The binder covers a surface of the target, a DUF4388 domain-containing protein from unclassified Acidobacteriota, where helices and a strand present hydrophobic side chains among positively charged ones.

Target sequence: MSAEIKVNDLRLLAIQTRGEITFRARDGRVGVMSEKGILHIPGLNGPPSYNLDDVLARAEEFTLTGADKKARTLARAEMVALLAARAPARAAAPKEEE

Starting binder: SEALFRTLFRLIDIIEELILPDQEEERRAARRLRREIEAVRAAGISDEAEVGRRLYDIGDRSFALMNRVDRARAAAEAAAQ

Predicted starting complex, target first:
């Protein structure tokens, strides 16, 4: 079972770093989180023709392109770890009282 | 966390850029969200986890507003084509 990546965490990362994030599912569908936090299908003007939340839920590959135009590609697990490290306050206490 | 404050203020700025001229309700909502961010900063809360909880709550509502504004823009552009 793939770890959940929340769309708003991805949106915050893109805005915070001023970077574009492309995510690709194994089925070939692609989505982009723009540097302004807008979710779209690359090369398509207008409403998305497929569900981008579904693509994100299935995405196995994430390409981060920063303001310096250097791209790096992360596997899903690496992306989950990156988001967890950058948003500790959202997770509240990572250790709970039992 | 100063970085999260800057990010949220940028988010509100982006939303305000996207709002169409006739979307006064959305404009008022963006102003309210900005005031909420300012209020969290002004409260001087030392507990970073509490600050984060409040800012992420505001962020979620800001993203809902952004989605609504973006859909309206896409619909307007589709109608004009």
């Amino acid at each position: 079972m793939s770890a959940e990546i929340k769309v708003n965490d991805l949106r915050l990362l893109a805005i915070q770093t001023r970077g574009e994030i492309t995510f690709r599912a194994r089925d070939g569908r692609v989505g982009v989180m723009s540097e302004k936090g807008i979710l779209h299908i690359p090369g398509l003007n207008g409403p998305p023709s497929y569900n981008l939340d579904d693509v994100l839920a299935r995405a196995e590959e994430f390409t981060l392109t920063g303001a310096d135009k250097k791209a790096r590609t992360l596997a899903r697990a690496e992306m989950v770890a990156l988001l967890a490290a950058r948003a500790p306050a959202r997770a509240a206490a990572p250790k709970e009282e039992e | 966390s100063e970085a999260l404050f800057r990010t949220l203020f940028r988010l509100i700025d982006i939303i305000e850029e996207l709002i169409l001229p006739d979307q006064e309700e959305e404009r008022r909502a963006a102003r309210r969200l900005r005031r909420e961010i300012e209020a969290v900063r002004a409260a001087g809360i030392s507990d970073e986890a509490e600050v984060g909880r409040r800012l992420y709550d505001i962020g979620d509502r800001s993203f809902a507003l952004m989605n609504r504004v973006d859909r309206a823009r896409a619909a307007a552009e589709a109608a004009a084509q």

Binder helices 1 and 3 lie against the target around its L12 and I15. All structures and binding outcomes here are computed predictions, with no experiment behind them. Each variant makes replacements in the template, the best binder so far.

## Variant 1

Problem: What follows from T7→S in helix 1, with A49→V and D60→Q in helix 3?

Solution: The model finds binding less likely and cannot place the binder reliably. Serine trims a side chain resting on target I15 and Q16, while glutamine removes the charge that pairs with target R90. Either loss may matter.

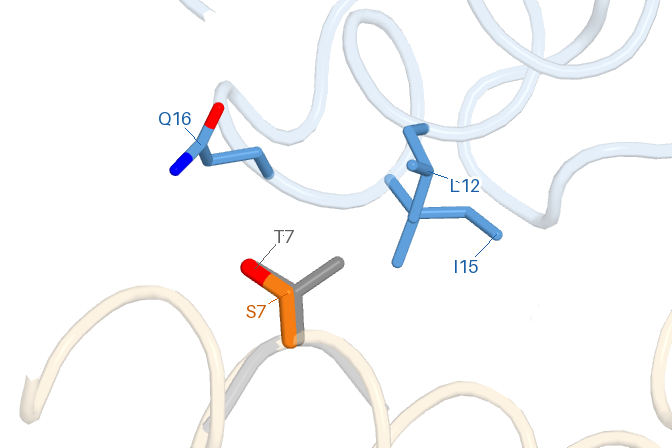
T7→S overlaid on the template's pose, with the old side chain gray, the new one orange and target L12, I15 and Q16 blue. Each close-up shows one of several predicted models, with close polar atoms joined by dashes; only those that persist from model to model count as bonds in the text.

## Variant 2

Problem: How does helix 3 take Y56→E, D70→G and A74→S?

Solution: This variant is less likely to bind, by the model, and its pose is uncertain. Glutamate probably cannot reproduce the tyrosine's packing against target L12 and R90, and glycine may loosen the helix.

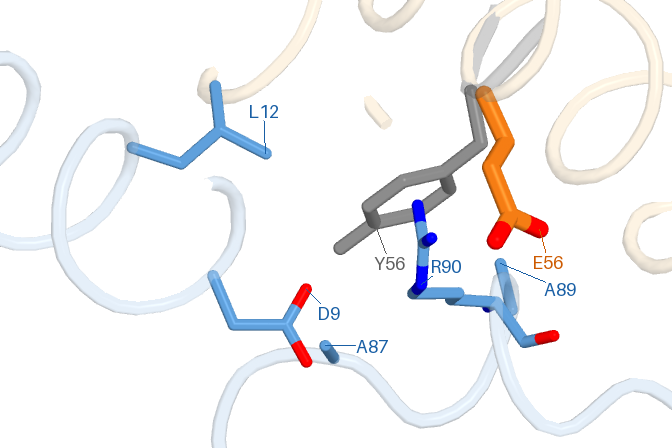
Y56→E in the template's pose, near target L12, A87 and R90.

## Variant 3

Problem: What do L4→R, L8→I and I14→Y in helix 1 do alongside A74→S?

Solution: They lower the predicted likelihood of binding. Of the four original residues, only binder I14 packs against the target, at K36. Tyrosine may be too bulky there, though no dependable pose confirms this.

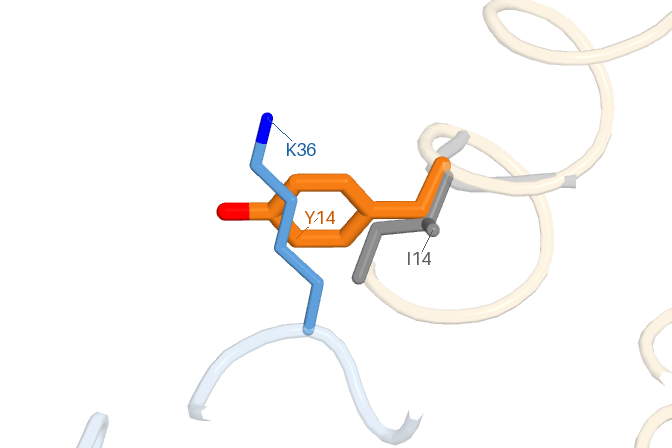
I14→Y overlaid beside target K36.

## Variant 4

Problem: Helix 3 receives A49→Y, M66→Q, D70→L and A72→L. What happens?

Solution: Binding becomes far more likely, by the model, and this variant is the new template. Three glancing contacts become definite: Y49 rests on target A89, Q66 hydrogen-bonds to the backbone of target K36, and L70 meets target I38, a hydrophobic partner better suited to leucine than aspartate. Binder L72 makes no lasting contact. Together, the gains appear to outweigh the loss of binder E17's salt bridge to target K36.

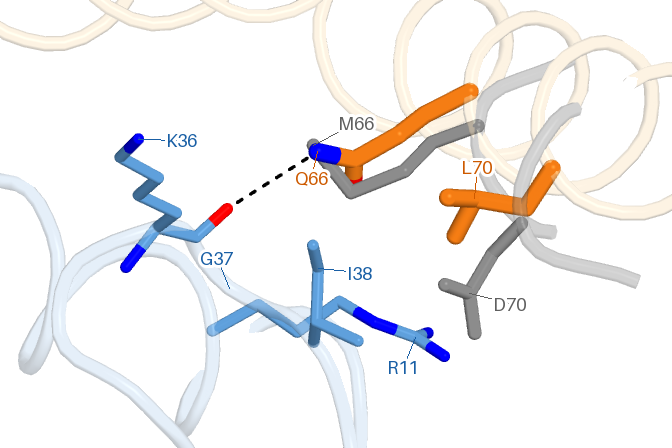
M66→Q and D70→L with target R11, K36, G37 and I38.

## Variant 5

Problem: How do R10→L, L11→I and Y49→M compare with the template?

Solution: The variant is predicted to be far less likely to bind, with no clear pose. Binder R10 and L11 both lean on target I15, and R10 also forms a salt bridge with target E35, which leucine cannot keep. Packing on target A89 may suffer too.

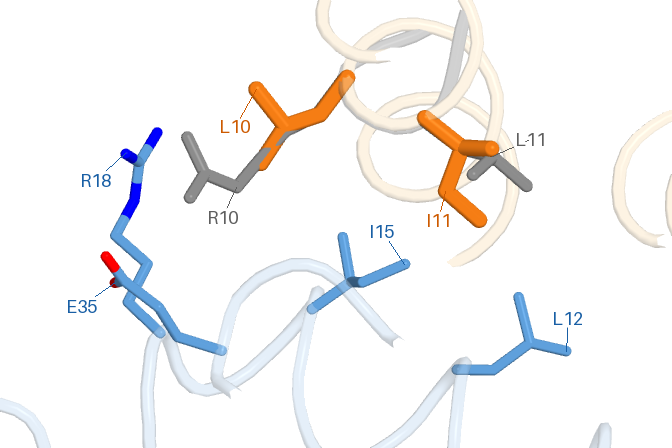
R10→L and L11→I superimposed near target L12, I15, R18 and E35.

## Variant 6

Problem: What comes of A3→N and E17→D in helix 1, plus N67→D in helix 3?

Solution: The model rates binding more likely, so all three enter the template. Where N67 only grazes target R11, the negative D67 forms a salt bridge, and binder Q66 gains a hydrogen bond to the same arginine. This plausibly explains the gain, since contacts at binder positions 3 and 17 stay marginal or absent, but no replacement is tested alone.

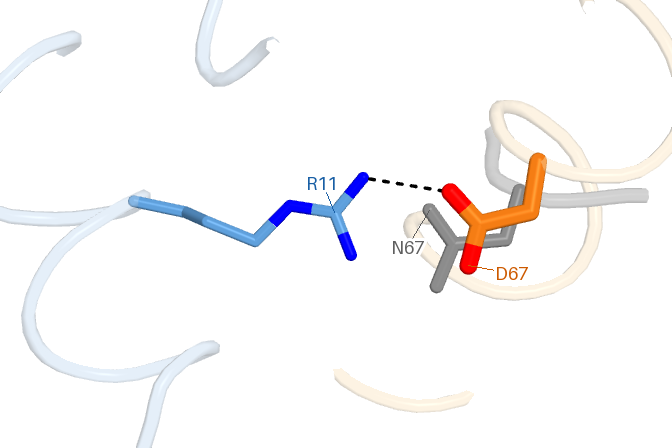
N67→D beside target R11.

## Variant 7

Problem: What is the effect of T7→Y, Y56→Q, D60→T and F63→Y?

Solution: Predicted binding is far less likely, and the pose is unresolved. Binder F63 nestles among target N8, R11, L12 and I15, where an added hydroxyl may fit poorly. The other replacements also alter contacting residues, including binder D60, which now hydrogen-bonds to target N8.

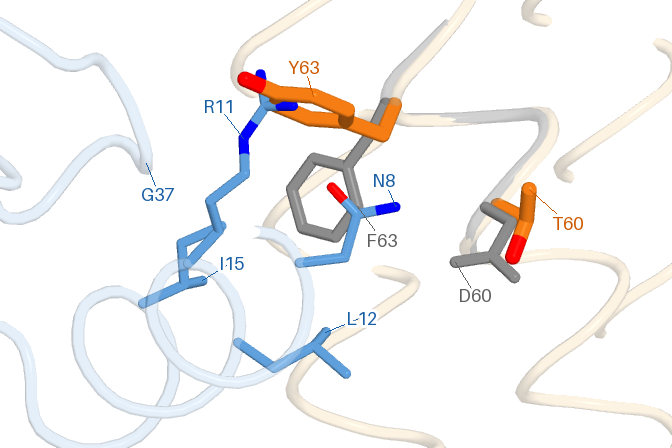
F63→Y and D60→T overlaid near target N8, R11, L12 and I15.

## Variant 8

Problem: How does the binder fare with R10→Q, E48→Q, Q66→E and L70→F?

Solution: It is much less likely to bind, by the model, which gives no trustworthy placement. Glutamate lacks the amide that can donate a hydrogen bond to target K36's backbone. Phenylalanine may crowd target I38, and shortening binder R10 may cost packing on target I15 and R18.

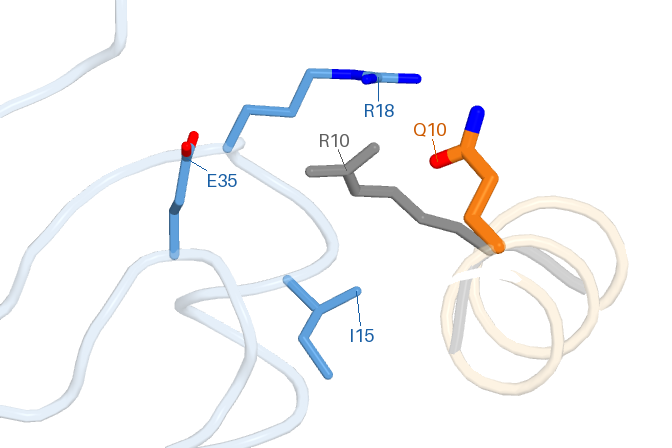
R10→Q in the template's pose, with target I15, R18 and E35.

## Variant 9

Problem: Where do I14→V and L18→M in helix 1 lead, together with Y56→H?

Solution: The modelled likelihood of binding falls sharply. Tyrosine's packing on target L12, A87 and R90 gives way to histidine's faint contact with target D9, L12 and P88. Valine keeps target K36 but loses I15, while methionine, like leucine, only brushes target I38. Reduced packing is the probable cause.

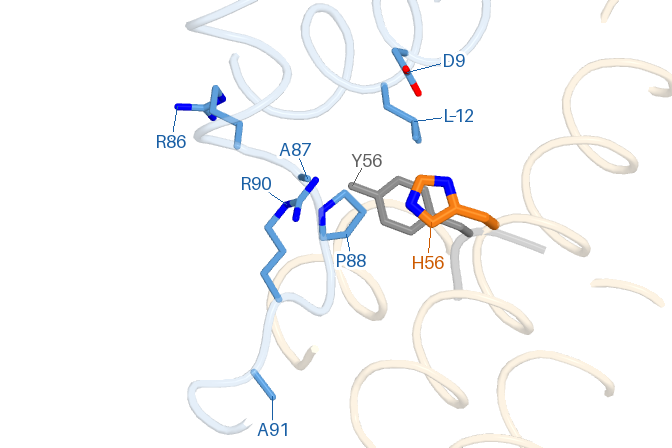
Y56→H among target D9, L12, A87, P88 and R90.

## Variant 10

Problem: What happens with E48→P, E50→R, R53→H and D67→P, all in helix 3?

Solution: By the model, binding is far less likely. Binder P67 loses the salt bridge to target R11, and both prolines may disturb the helix. Binder P48 and R50 merely skim the target. New packing, of H53 on target P94 and T7 on target L12, evidently does not compensate.

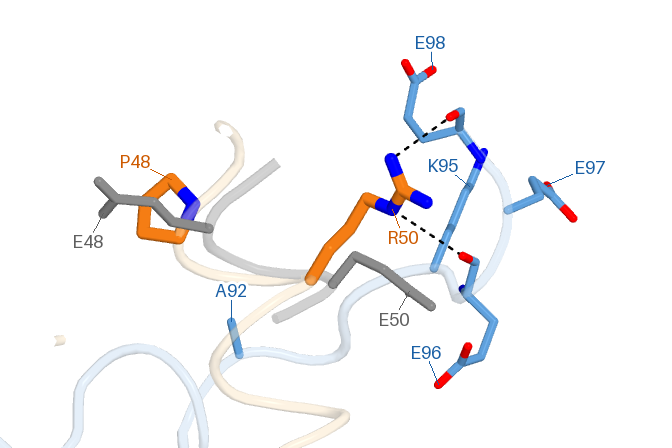
E48→P and E50→R near target A92, K95 and E97.

## Variant 11

Problem: How do E48→R, Y56→S, F63→K and Q66→R affect the design?

Solution: They make it far less likely to bind in the model, and no firm pose emerges. Both aromatic rings covering target L12 disappear, and the added positive charges may be repelled by target R11 and K36.

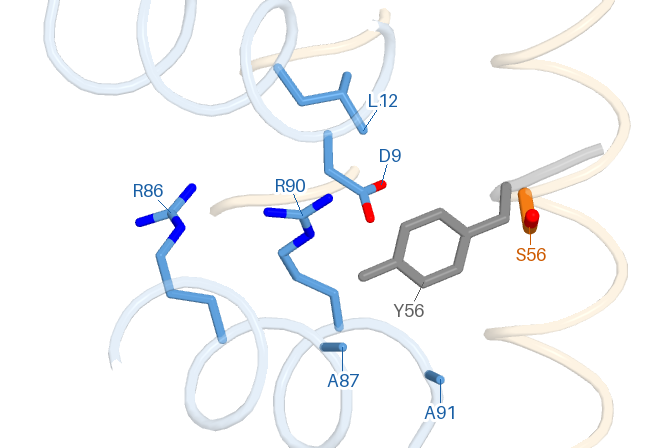
Y56→S overlaid near target L12, A87 and R90.

## Variant 12

Problem: What results from T7→F, L18→D, F63→L and Q66→N?

Solution: The computed chance of binding drops steeply, leaving the pose in doubt. Leucine may underfill the ring's site beside target L12, and asparagine may be too short to link target R11 and K36. Aspartate also brings charge near the target's hydrophobic I38.

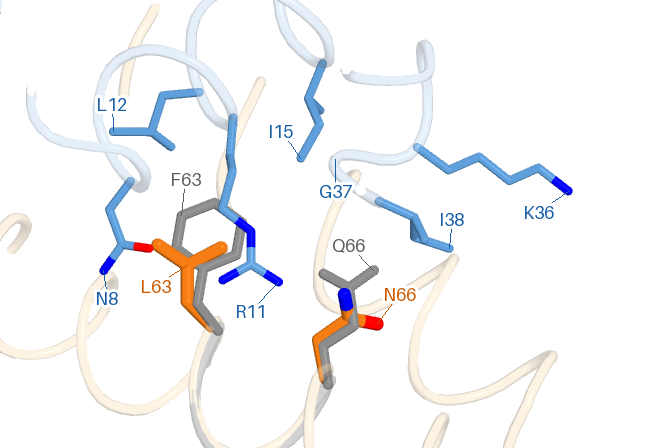
F63→L and Q66→N superimposed near target R11, L12 and K36.

## Variant 13

Problem: What does the model make of T7→R, R10→E, Y49→A and Q66→M?

Solution: It judges binding far less likely and settles on no pose. Glutamate could ease the repulsion between binder R10 and target R18, but may sacrifice packing. Methionine cannot keep glutamine's hydrogen bonds, and alanine removes the ring now resting on target A92.

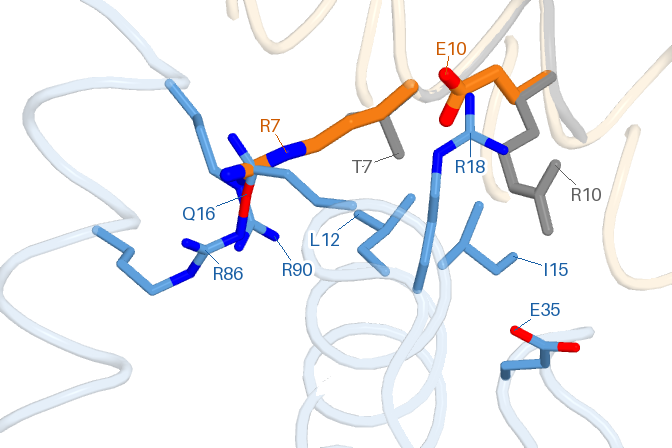
T7→R and R10→E overlaid near target I15, Q16, R18 and E35.

## Variant 14

Problem: What if R10→E, Y49→A and Q66→M come with I14→Q instead?

Solution: Binding is again predicted to be far less likely than for the template, with no reliable pose. Keeping binder T7 therefore does not rescue this set, although polar glutamine against target I15 and K36 may carry its own cost.

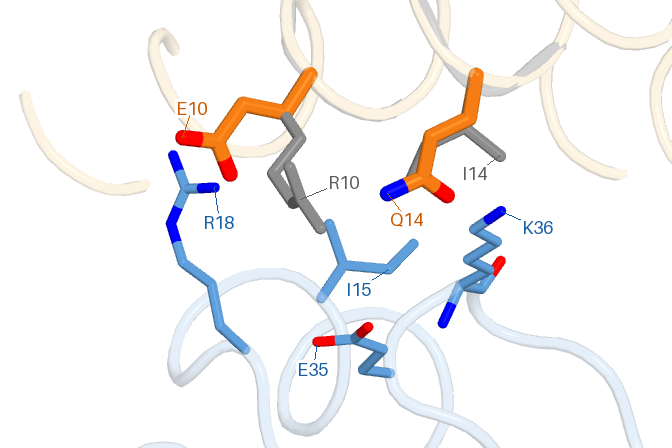
I14→Q and R10→E overlaid near target I15, R18, E35 and K36.

## Variant 15

Problem: How do L18→Q, Y49→Q and F63→I fare with the loop replacement D47→G?

Solution: The model considers this variant much less likely to bind, and its placement is unsure. Isoleucine is hydrophobic, but probably cannot match a flat ring spanning target N8, R11, L12 and I15. Packing on target A92 may also weaken.

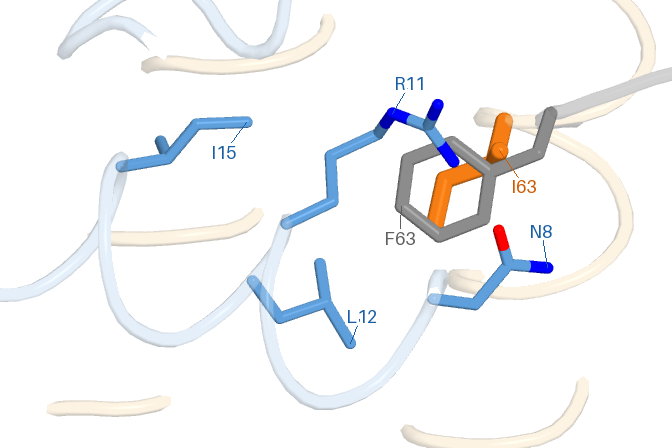
F63→I with target N8, R11, L12 and I15.

## Variant 16

Problem: What follows from N3→L and L8→E in helix 1, plus L70→M?

Solution: A large fall in the predicted likelihood of binding follows, without a convincing pose. Binder N3 and L8 hardly touch the target, so their contacts explain little. Glutamate might upset the binder's fold, and flexible methionine might fit target I38 less well.

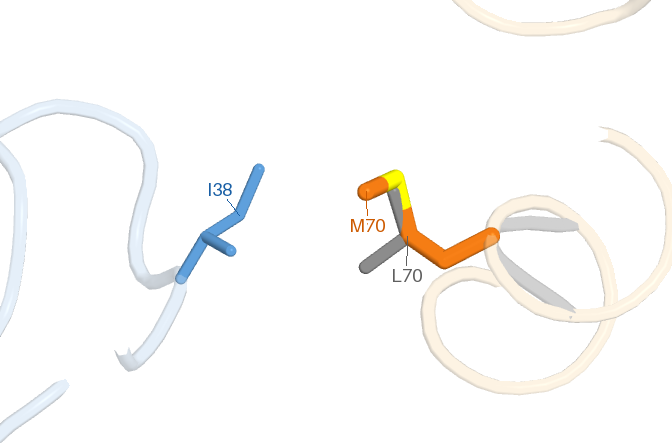
L70→M in the template's pose, beside target I38.

## Variant 17

Problem: How does helix 3 respond to R53→M, F63→W, D67→L and L70→H?

Solution: The design is far less likely to bind, by the model, and cannot be positioned with confidence. Leucine cannot form the salt bridge to target R11, tryptophan may overfill the site by target L12, and histidine offers target I38 a more polar partner.

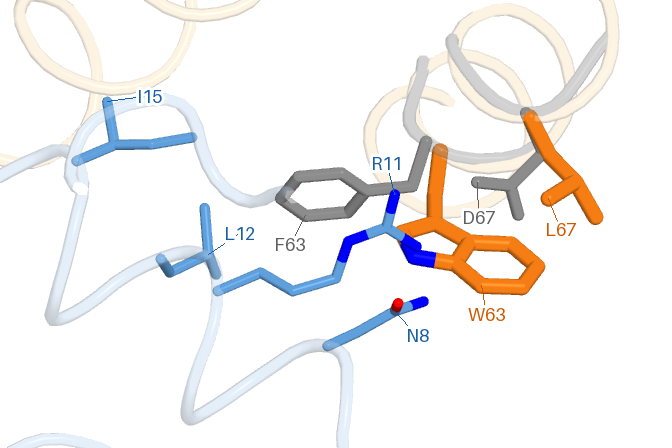
F63→W and D67→L overlaid near target N8, R11, L12 and I15.

## What the target wants

The best design is variant 6, which carries A3→N, E17→D, A49→Y, M66→Q, N67→D, D70→L and A72→L. By the model, it is far more likely to bind than the starting design, and its interface is confidently predicted.

Final binder: SENLFRTLFRLIDIIEDLILPDQEEERRAARRLRREIEAVRAAGISDEYEVGRRLYDIGDRSFALQDRVLRLRAAAEAAAQ

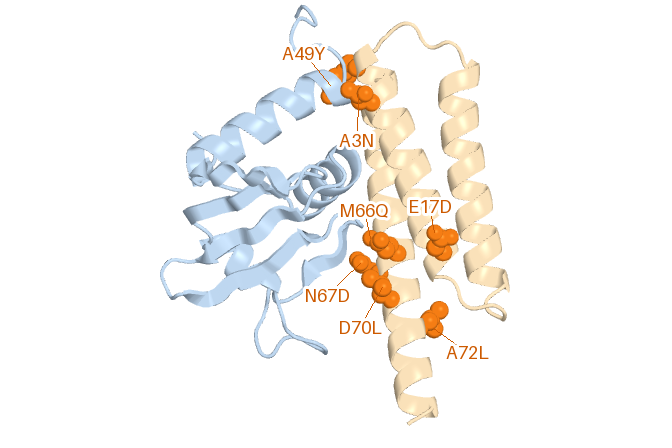
The final complex, with the target pale blue, the binder pale orange and side chains that differ from the start as orange spheres.

The predictions favor aromatic rings over target L12, supplied by binder Y56 and F63, while binder T7, R10, L11 and I14 surround target I15. They also favor an amide at binder position 66 for target R11 and the K36 backbone, an acid at 67 for target R11, leucine at 70 for target I38, and tyrosine at 49 near target A92.

They disfavor variants that shrink, enlarge or remove the central rings, strip target R11 of its polar partners, add positive charge beside it, or put proline in helix 3. Because replacements always come in groups, each single-position preference remains an inference.